Engineer: The binder covers a largely hydrophobic stretch of sheet and neighbouring helices on an alpha/beta hydrolase from Photobacterium damselae.

The target is: MKNLLKSVILCGSLLTSLSGCEIVKWKGQYDTHSLKKQGFSEHSLLLKEGGTLNYWQGGQGEPLLLLHGFGGSASATWLATMQELSKHYYVIAPDLLWFGKSHCLGRSNLTTQTEAIWQLLDHLKVQRVNVAGISYGGFVTYSLMARPERINKAIIIASPGPIFSDEHLAQLCQRANVKNPEELF

The starting minibinder, of 66 residues, is: MRRRFTIRRLNEPPSPGSVPVIVVFFDDDPVFEPEYDVEVDVDDDDDDDLLDFFNRLVIRLMLRDQ

Co-folded model of the target and the binder:
Amino acid sequence: MKNLLKSVILCGSLLTSLSGCEIVKWKGQYDTHSLKKQGFSEHSLLLKEGGTLNYWQGGQGEPLLLLHGFGGSASATWLATMQELSKHYYVIAPDLLWFGKSHCLGRSNLTTQTEAIWQLLDHLKVQRVNVAGISYGGFVTYSLMARPERINKAIIIASPGPIFSDEHLAQLCQRANVKNPEELF
Amino acid sequence: MRRRFTIRRLNEPPSPGSVPVIVVFFDDDPVFEPEYDVEVDVDDDDDDDLLDFFNRLVIRLMLRDQ
């Protein structure tokens, strides 16, 4: 017990001597190791517009797409979900463009993000997918619902404040065949 | 700071081809007048605890459908 406590204290002191960038790098390497140990594999997809979409996949069953928020990455955001749900689902977790290991030569906007995800799902031969998106990933999820026949169910975890424009909500209503935004949620 | 989330499960789609959607809002900033299927209080004041709650929520929701 005392030796374990000393080890924890020493690790904490060592971590405080690292820069914020180095701490994020070490966490990412640890998460990568943990996921590979559980049978996840990391891949890169060459995008039609140039650049690459990095993603993790693992497990078997109905497909589940996990979309992280602004400033995140697949493993930093979804580690626990990936580890638990891969026991029951075919889990697919990309780094969204310009986050993690993903990049694109085009402009960063919602259309570019969404098209990269469609390319990924088509590459994996996934016709219908369960999707969970948080914050910015929730916006991508709404954009994917423009093809509702490709989406089985959606879990959208929104950040504080209005995150959807009236125009975006109207488009969602039209595509979901409902009269007003209250019926989407 | 204590955060409240409103979880809203849309009922079965009113027509074929509709997508079932679960949306989680912060209580402080609803997009609409909320209708509740499930309400969860989270006593959380940093990003790591909040992210952990969201992971556990997604896990629970997806396992319930198994």
């Amino acid at each position: 017990m005392k030796n374990l406590l000393k080890s924890v204290i020493l690790c904490g002191s060592l971590l405080t001597s690292l820069s914020g960038c180095e701490i994020v790098k070490w966490k990412g390497q640890y998460d990568t190791h943990s996921l590979k140990k559980q049978g996840f594999s990391e891949h890169s997809l060459l995008l039609k517009e140039g650049g690459t979409l990095n993603y993790w996949q693992g497990g078997q069953g109905e497909p589940l797409l996990l979309l992280h928020g602004f400033g995140g990455s697949a493993s930093a955001t979804w580690l626990a979900t990936m580890q638990e749900l891969s026991k029951h689902y075919y889990v697919i977790a990309p780094d969204l463009l310009w986050f993690g290991k993903s990049h694109c030569l085009g402009r960063s906007n919602l259309t570019t993000q969404t098209e990269a995800i469609w390319q990924l799902l088509d590459h994996l031969k996934v016709q219908r997918v369960n999707v969970a998106g948080i914050s910015y990933g929730g916006f991508v999820t709404y954009s994917l619902m423009a093809r509702p026949e490709r989406i089985n169910k959606a879990i959208i975890i929104a950040s504080p404040g209005p995150i959807f424009s009236d125009e975006h909500l109207a488009q969602l209503c039209q595509r979901a065949n409902v009269k007003n935004p209250e019926e989407l949620f | 700071m204590r955060r409240r989330f409103t979880i809203r499960r849309l009922n079965e789609p009113p027509s074929p081809g509709s997508v079932p959607v679960i949306v989680v809002f912060f209580d402080d900033d609803p997009v609409f007048e909320p209708e509740y299927d499930v309400e969860v209080d989270v006593d959380d004041d940093d990003d790591d605890d909040l992210l952990d709650f969201f992971n556990r929520l997604v896990i629970r929701l997806m396992l319930r459908d198994q």

Analyst: The binder's second strand pairs with target Ala154 to Ala158, and its helix lies alongside. Every structure and binding outcome here is computed, not measured. Each variant modifies the best design so far, the reference.

Engineer: Take binder arginine 8 to asparagine, leucine 10 to phenylalanine, valine 31 to isoleucine and valine 58 to tyrosine. Arg8 and Leu10 touch target Phe185, Val31 grazes target Leu169, and helix residue Val58 meets target Trp78 and Ala132. Is this bad news for binding?

Analyst: Yes, it is predicted to be far worse. No reliable placement emerges. Tyrosine may be too bulky between target helix and sheet, though it isn't tested alone.

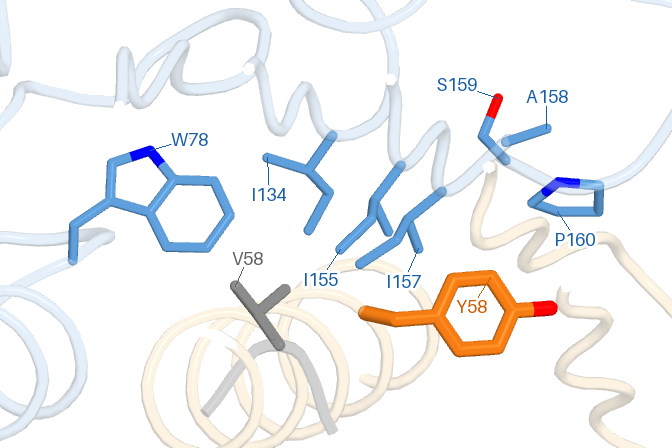
Valine 58 to tyrosine, overlaid on the reference pose, with the old side chain gray, the new orange and target residues, including Trp78, blue. Throughout, dashed lines are the polar contacts of just the one model drawn; a bond that most other predictions lack is treated as absent in the text.

Engineer: Explain what arginine 8 to leucine, serine 15 to threonine, phenylalanine 32 to glutamate and valine 58 to alanine do. In the loops, Ser15 has no steady partner, while Phe32 touches target Leu169, Pro181 and Phe185.

Analyst: They impair predicted binding, and the binder shifts. Leu8 reaches target Leu172 and both loop replacements gain hydrogen bonds, but Phe32's packing disappears and Ala58 keeps only target Trp78. Lost hydrophobic contact probably outweighs the gains.

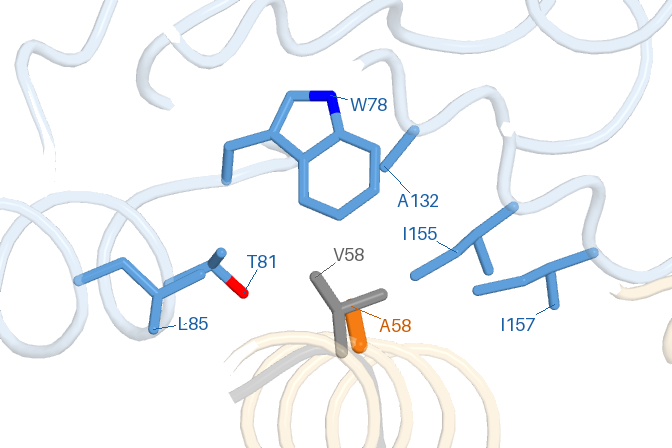
Valine 58 to alanine, with target Trp78, Ala132 and Ile155.

Engineer: In the helix, take asparagine 55 to glutamine, leucine 61 to tyrosine and arginine 64 to glutamate. Asn55 hydrogen-bonds to target Thr77 and Thr81, Leu61 touches target Ile155, and Arg64 lacks a partner. Does this variant hold on as well?

Analyst: Yes, and even better in the prediction, so it becomes the reference. The longer Gln55 adds a hydrogen bond to target Ala80's backbone, and Val58 joins Tyr61 against target Ile155. Either could help, but no single replacement can be credited.

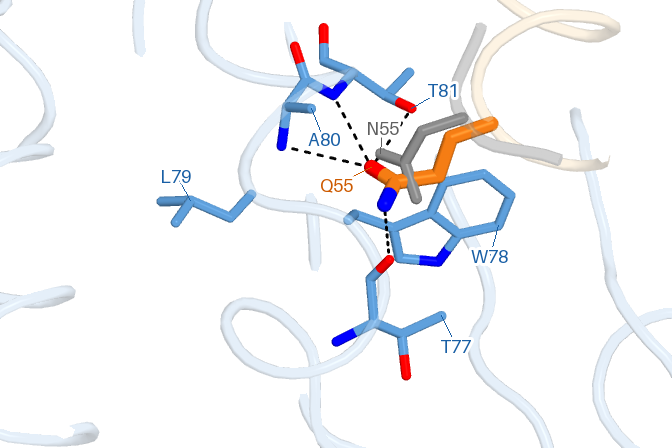
Asparagine 55 to glutamine, with target Thr77, Ala80 and Thr81.

Engineer: Suppose we have phenylalanine 54 to isoleucine and glutamine 66 to asparagine. Phe54 covers target Ile134 and Ile157; terminal Gln66 touches target His88 and hydrogen-bonds to its neighbour Tyr89. Is the binder poorer?

Analyst: Yes, it is predicted to be poorer. Ile54 keeps both partners, but Asn66 loses the hydrogen bond, probably through shorter reach.

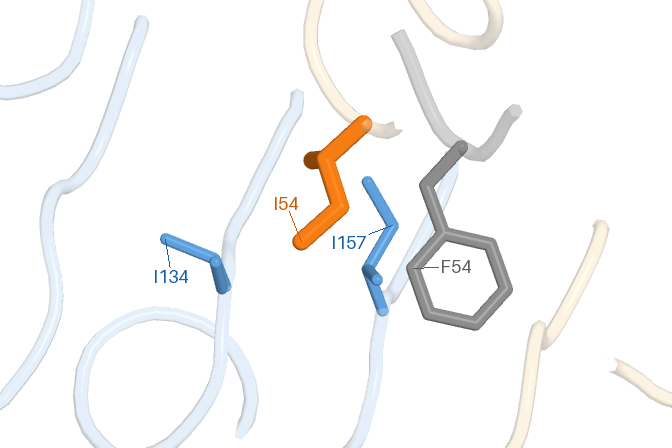
Phenylalanine 54 to isoleucine, with target Ile134 and Ile157.

Engineer: Compare leucine 10 to isoleucine plus valine 58 to tyrosine with the reference, where Leu10 grazes target Leu184 and Val58 sits among target Trp78, Ala132 and Ile155. Which binds more tightly?

Analyst: The reference, by a wide predicted margin. The variant finds no dependable pose. Both Tyr58 variants behave this way, suggesting the ring doesn't fit.

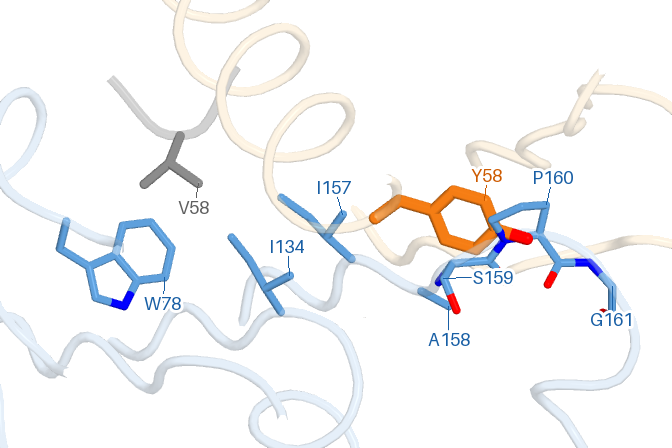
Valine 58 to tyrosine, overlaid on the reference pose near target Trp78 and Ile157.

Engineer: Consider arginine 8 to glutamate, valine 21 to methionine, phenylalanine 32 to glutamine and glutamine 55 to tryptophan. Arg8 and Phe32 share target Phe185, Val21 touches target Met145, Ala154 and Ile156, and Gln55 bonds to the target helix. Is that bad news?

Analyst: Yes, predicted binding weakens. Glu8 and Gln32 disengage, Met21 loses target Ile156, and Trp55 merely rests on target Ala80. Lost packing and hydrogen bonds may both contribute.

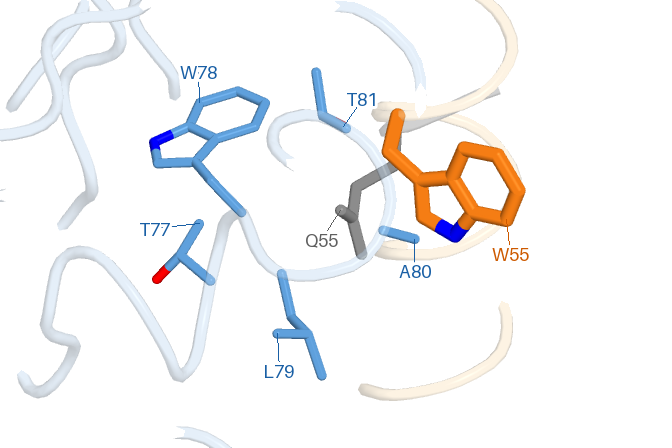
Glutamine 55 to tryptophan, with target Thr77, Ala80 and Thr81.

Engineer: What do proline 34 to glycine, tyrosine 36 to aspartate, valine 38 to glutamate and glutamate 39 to valine do? These loop and third-strand positions have no steady target contact.

Analyst: They enhance predicted binding and are carried forward. None engages the target, though binder Pro20 gains target Lys153 and binder Val58 gains target Thr81. The benefit may be indirect, through the binder's fold.

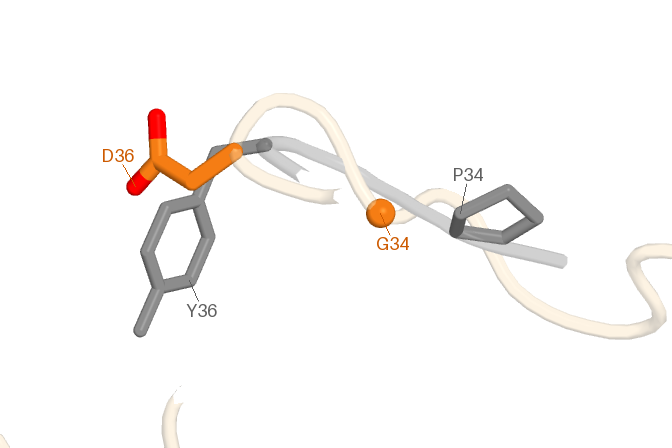
Proline 34 to glycine and tyrosine 36 to aspartate in the binder.

Engineer: Take proline 20 to phenylalanine and phenylalanine 26 to arginine. Pro20 pairs with target Ala154's backbone, and Phe26 lies against target Ser159 and Pro160. Does the variant hold on as well?

Analyst: No, it is modelled to hold less well. Phe20 loses the backbone bond, Arg26 finds no steady partner, and packing between them thins. Disturbing both ends probably loosens the pairing strand.

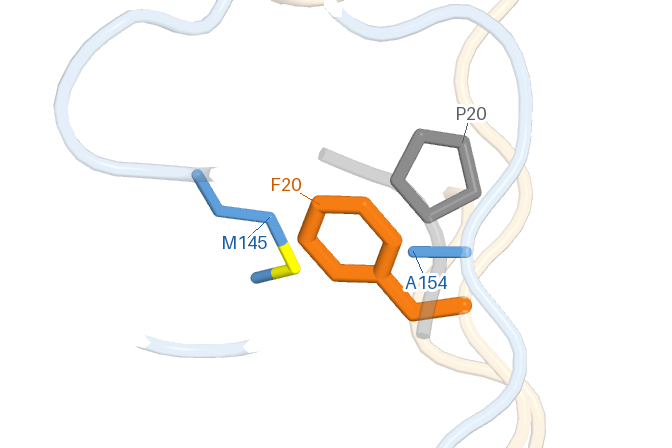
Proline 20 to phenylalanine near target Met145 and Ala154, with the old binder overlaid on the new pose.

Engineer: Suppose we have arginine 3 to alanine, leucine 51 to histidine and leucine 63 to methionine. Arg3 grazes target Pro160, Leu51 touches target Thr77, and Leu63 meets target Leu85 and His88. Is the binder poorer?

Analyst: No, it is predicted to be about as good, and the reference stays. Met63 keeps leucine's partners. His51 gains a hydrogen bond to target Thr77's backbone while Gln55 loses its own, perhaps an even trade.

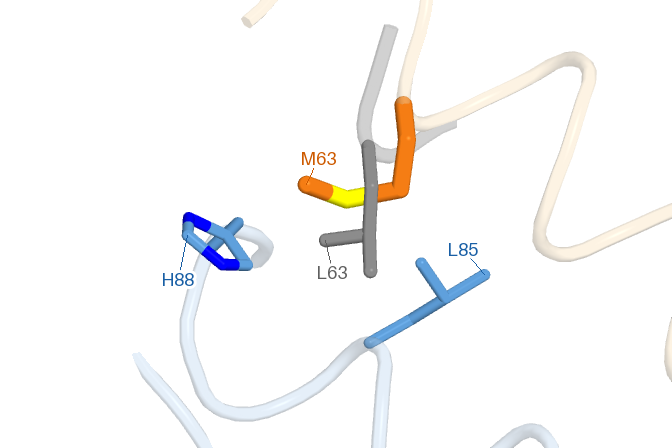
Leucine 63 to methionine, with target Leu85 and His88.

Engineer: Compare phenylalanine 25 to leucine plus glutamine 55 to asparagine with the reference. Phe25 skims target Ala158; Gln55 bonds to target Thr77, Ala80 and Thr81. Which binds more tightly?

Analyst: Neither; the predictions look equivalent. Leu25 reaches target Phe164, and Asn55 still bonds to target Thr77 and Thr81, so either amide seems adequate.

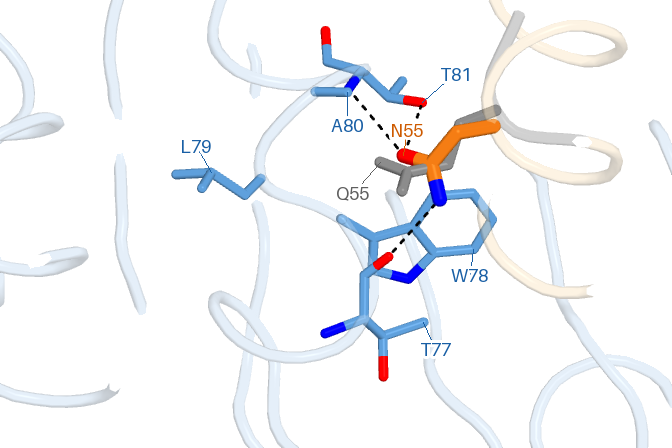
Glutamine 55 to asparagine, with target Thr77 and Thr81.

Engineer: Consider valine 19 to leucine, glutamine 55 to asparagine and isoleucine 59 to valine. Loop residue Val19 touches target Pro148, Ile151 and Lys153; Ile59 meets target Thr81, Glu84 and Leu85. Is this bad news?

Analyst: Yes, predicted binding is far worse. The binder shifts and Leu19 only brushes the target, while Val59 keeps its partners. Since Asn55 is tolerated elsewhere, a poor fit at 19 or thinner packing at 59 seems likelier.

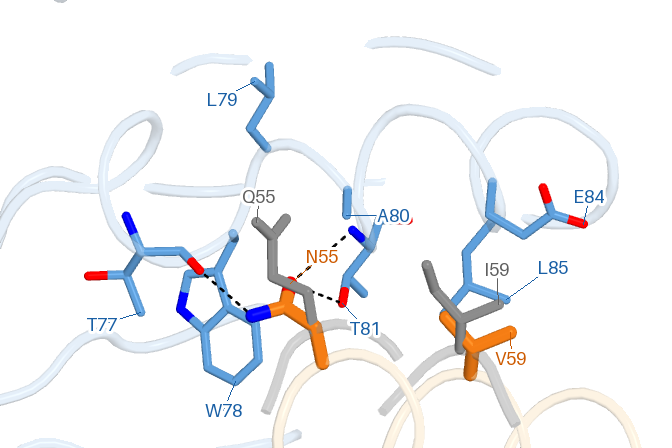
Glutamine 55 to asparagine and isoleucine 59 to valine, with target Thr81, Glu84 and Leu85.

Engineer: Explain the effect of phenylalanine 26 to isoleucine, glutamine 55 to asparagine and glutamine 66 to arginine. Phe26 meets target Ser159 and Pro160, and Gln66 meets target His88 and Tyr89.

Analyst: Predicted binding is essentially unchanged. Ile26 settles on target Ala158, while Arg66 reaches both target rings and hydrogen-bonds to His88. These contacts plausibly substitute for the old ones.

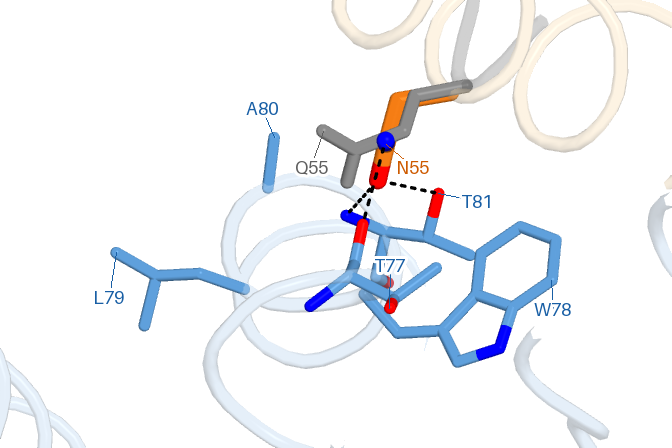
Glutamine 55 to asparagine, with target Thr77, Ala80 and Thr81.

Engineer: Take valine 23 to alanine, phenylalanine 25 to isoleucine and valine 58 to threonine. The first two only skim the target, whereas Val58 is well surrounded. Does the variant hold on as well?

Analyst: Yes, about as well in the prediction, so the reference stands. Thr58 keeps target Trp78 and Thr81 but loses Ala132 and Ile155. Its valine-like shape may suffice, and the strand positions have little contact to lose.

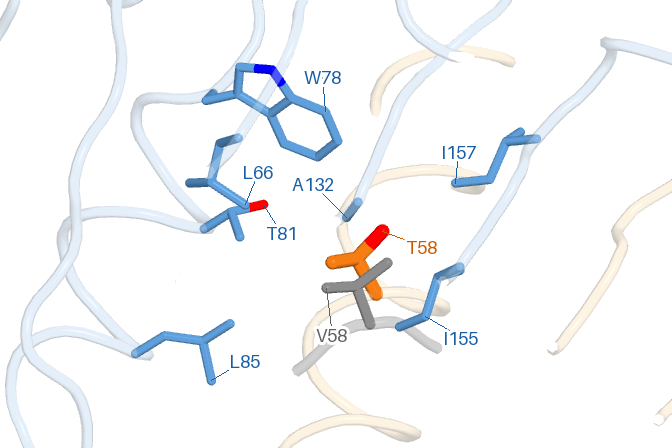
Valine 58 to threonine, with target Trp78, Thr81 and Ala132.

Engineer: Suppose we have proline 30 to glycine in a loop and aspartate 44 to leucine in the third strand. Neither position steadily touches the target. Is the binder poorer?

Analyst: No, it is predicted to be better and becomes the reference. Both positions stay off the interface, but binder Val19, Val23 and Phe26 gain target Met145, Ile163 and Ala158 respectively, while some other contacts lapse. The contacts don't clearly explain the gain.

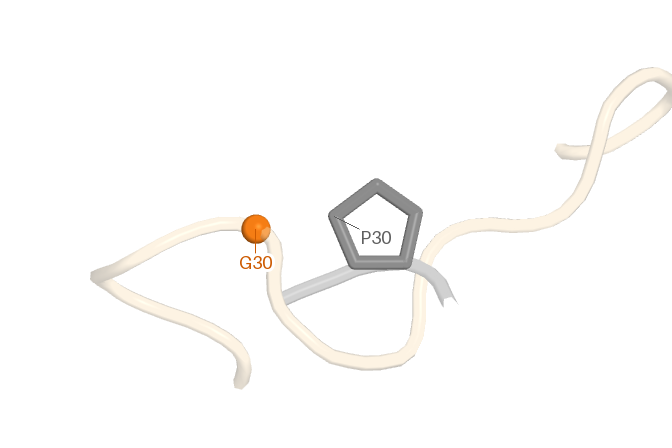
Proline 30 to glycine, with the old binder overlaid on the new pose.

Engineer: Compare valine 19 to tryptophan, valine 58 to serine, leucine 63 to glutamate and glutamine 66 to histidine with the reference. Both valines occupy largely hydrophobic patches, and Leu63 and Gln66 share target His88. Which binds more tightly?

Analyst: The reference is predicted to, by far. The variant has no trustworthy placement. Bulk at 19 and polarity at 58 and 63 could each spoil the packing.

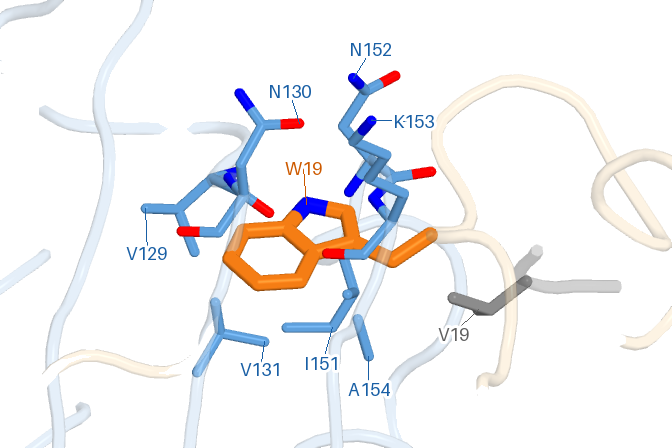
Valine 19 to tryptophan, overlaid on the reference pose near target Ile151 and Lys153.

Engineer: Consider leucine 10 to phenylalanine and valine 58 to threonine. Leu10 now touches target Ile163, and Val58 meets target Trp78, Ala132 and Ile155. Is that bad news?

Analyst: Yes, computed binding is weaker. Phe10 loses target Ile163, and Thr58 keeps only target Trp78. Threonine's earlier tolerance points toward Phe10, although the surrounding sequence differs.

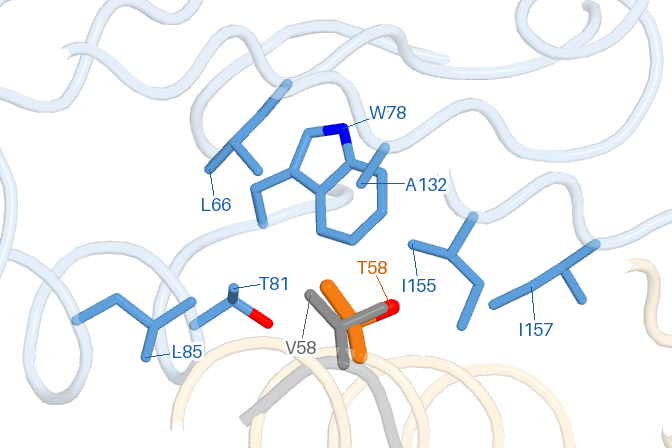
Valine 58 to threonine, with target Trp78, Ala132 and Ile155.

Engineer: What do phenylalanine 25 to leucine, isoleucine 59 to valine and methionine 62 to glutamate do? Phe25 touches target Phe164, Ile59 lies on the target helix, and Met62 nestles among target Leu64, Leu85, Tyr89 and Ile155.

Analyst: They severely impair predicted binding, leaving no reliable pose. Burying a charge at 62 is a likely cause, though Val59 also appears in another badly weakened variant.

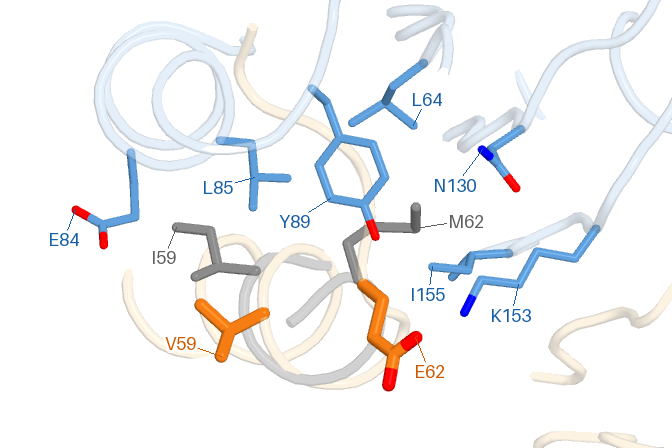
Methionine 62 to glutamate and isoleucine 59 to valine, overlaid on the reference pose near target Leu64, Leu85 and Tyr89.

Engineer: Which design is best overall?

Analyst: The one carrying Gly30, Gly34, Asp36, Glu38, Val39, Leu44, Gln55, Tyr61 and Glu64. It has a confidently modelled interface and far better predicted binding than the start: MRRRFTIRRLNEPPSPGSVPVIVVFFDDDGVFEGEDDEVVDVDLDDDDDLLDFFQRLVIRYMLEDQ

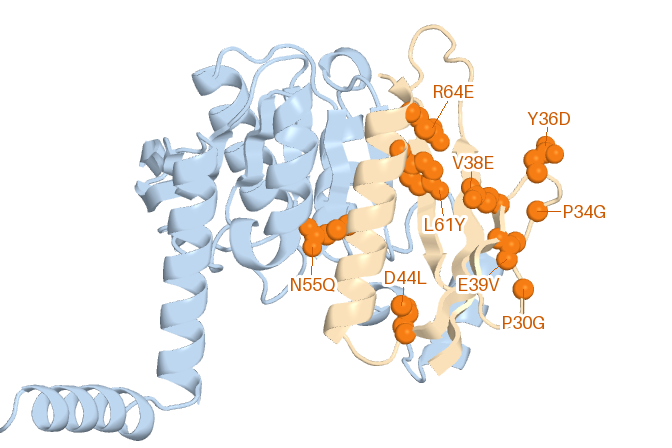
The final complex, with the target pale blue, the binder pale orange and changed side chains as orange spheres.

Engineer: What does this target want from a binder?

Analyst: The predictions favor a strand whose Pro20, Ile22 and Val24 pair with the backbone of target Ala154, Ile156 and Ala158, with compact valines at 19 and 21. Binder Leu10 and Phe32 add hydrophobic cover near target Ile163 and Leu172.

On the binder helix, they favor an amide at 55, a valine-sized residue at 58, and hydrophobic side chains at 54, 59, 62 and 63, followed by a long polar one at 66. Changes away from the interface can help too.

They argue against bulk at 19, 20 or 58, charge at 62, polar replacements at 32, and possibly shortening Ile59. Because replacements come in groups, each preference remains an inference.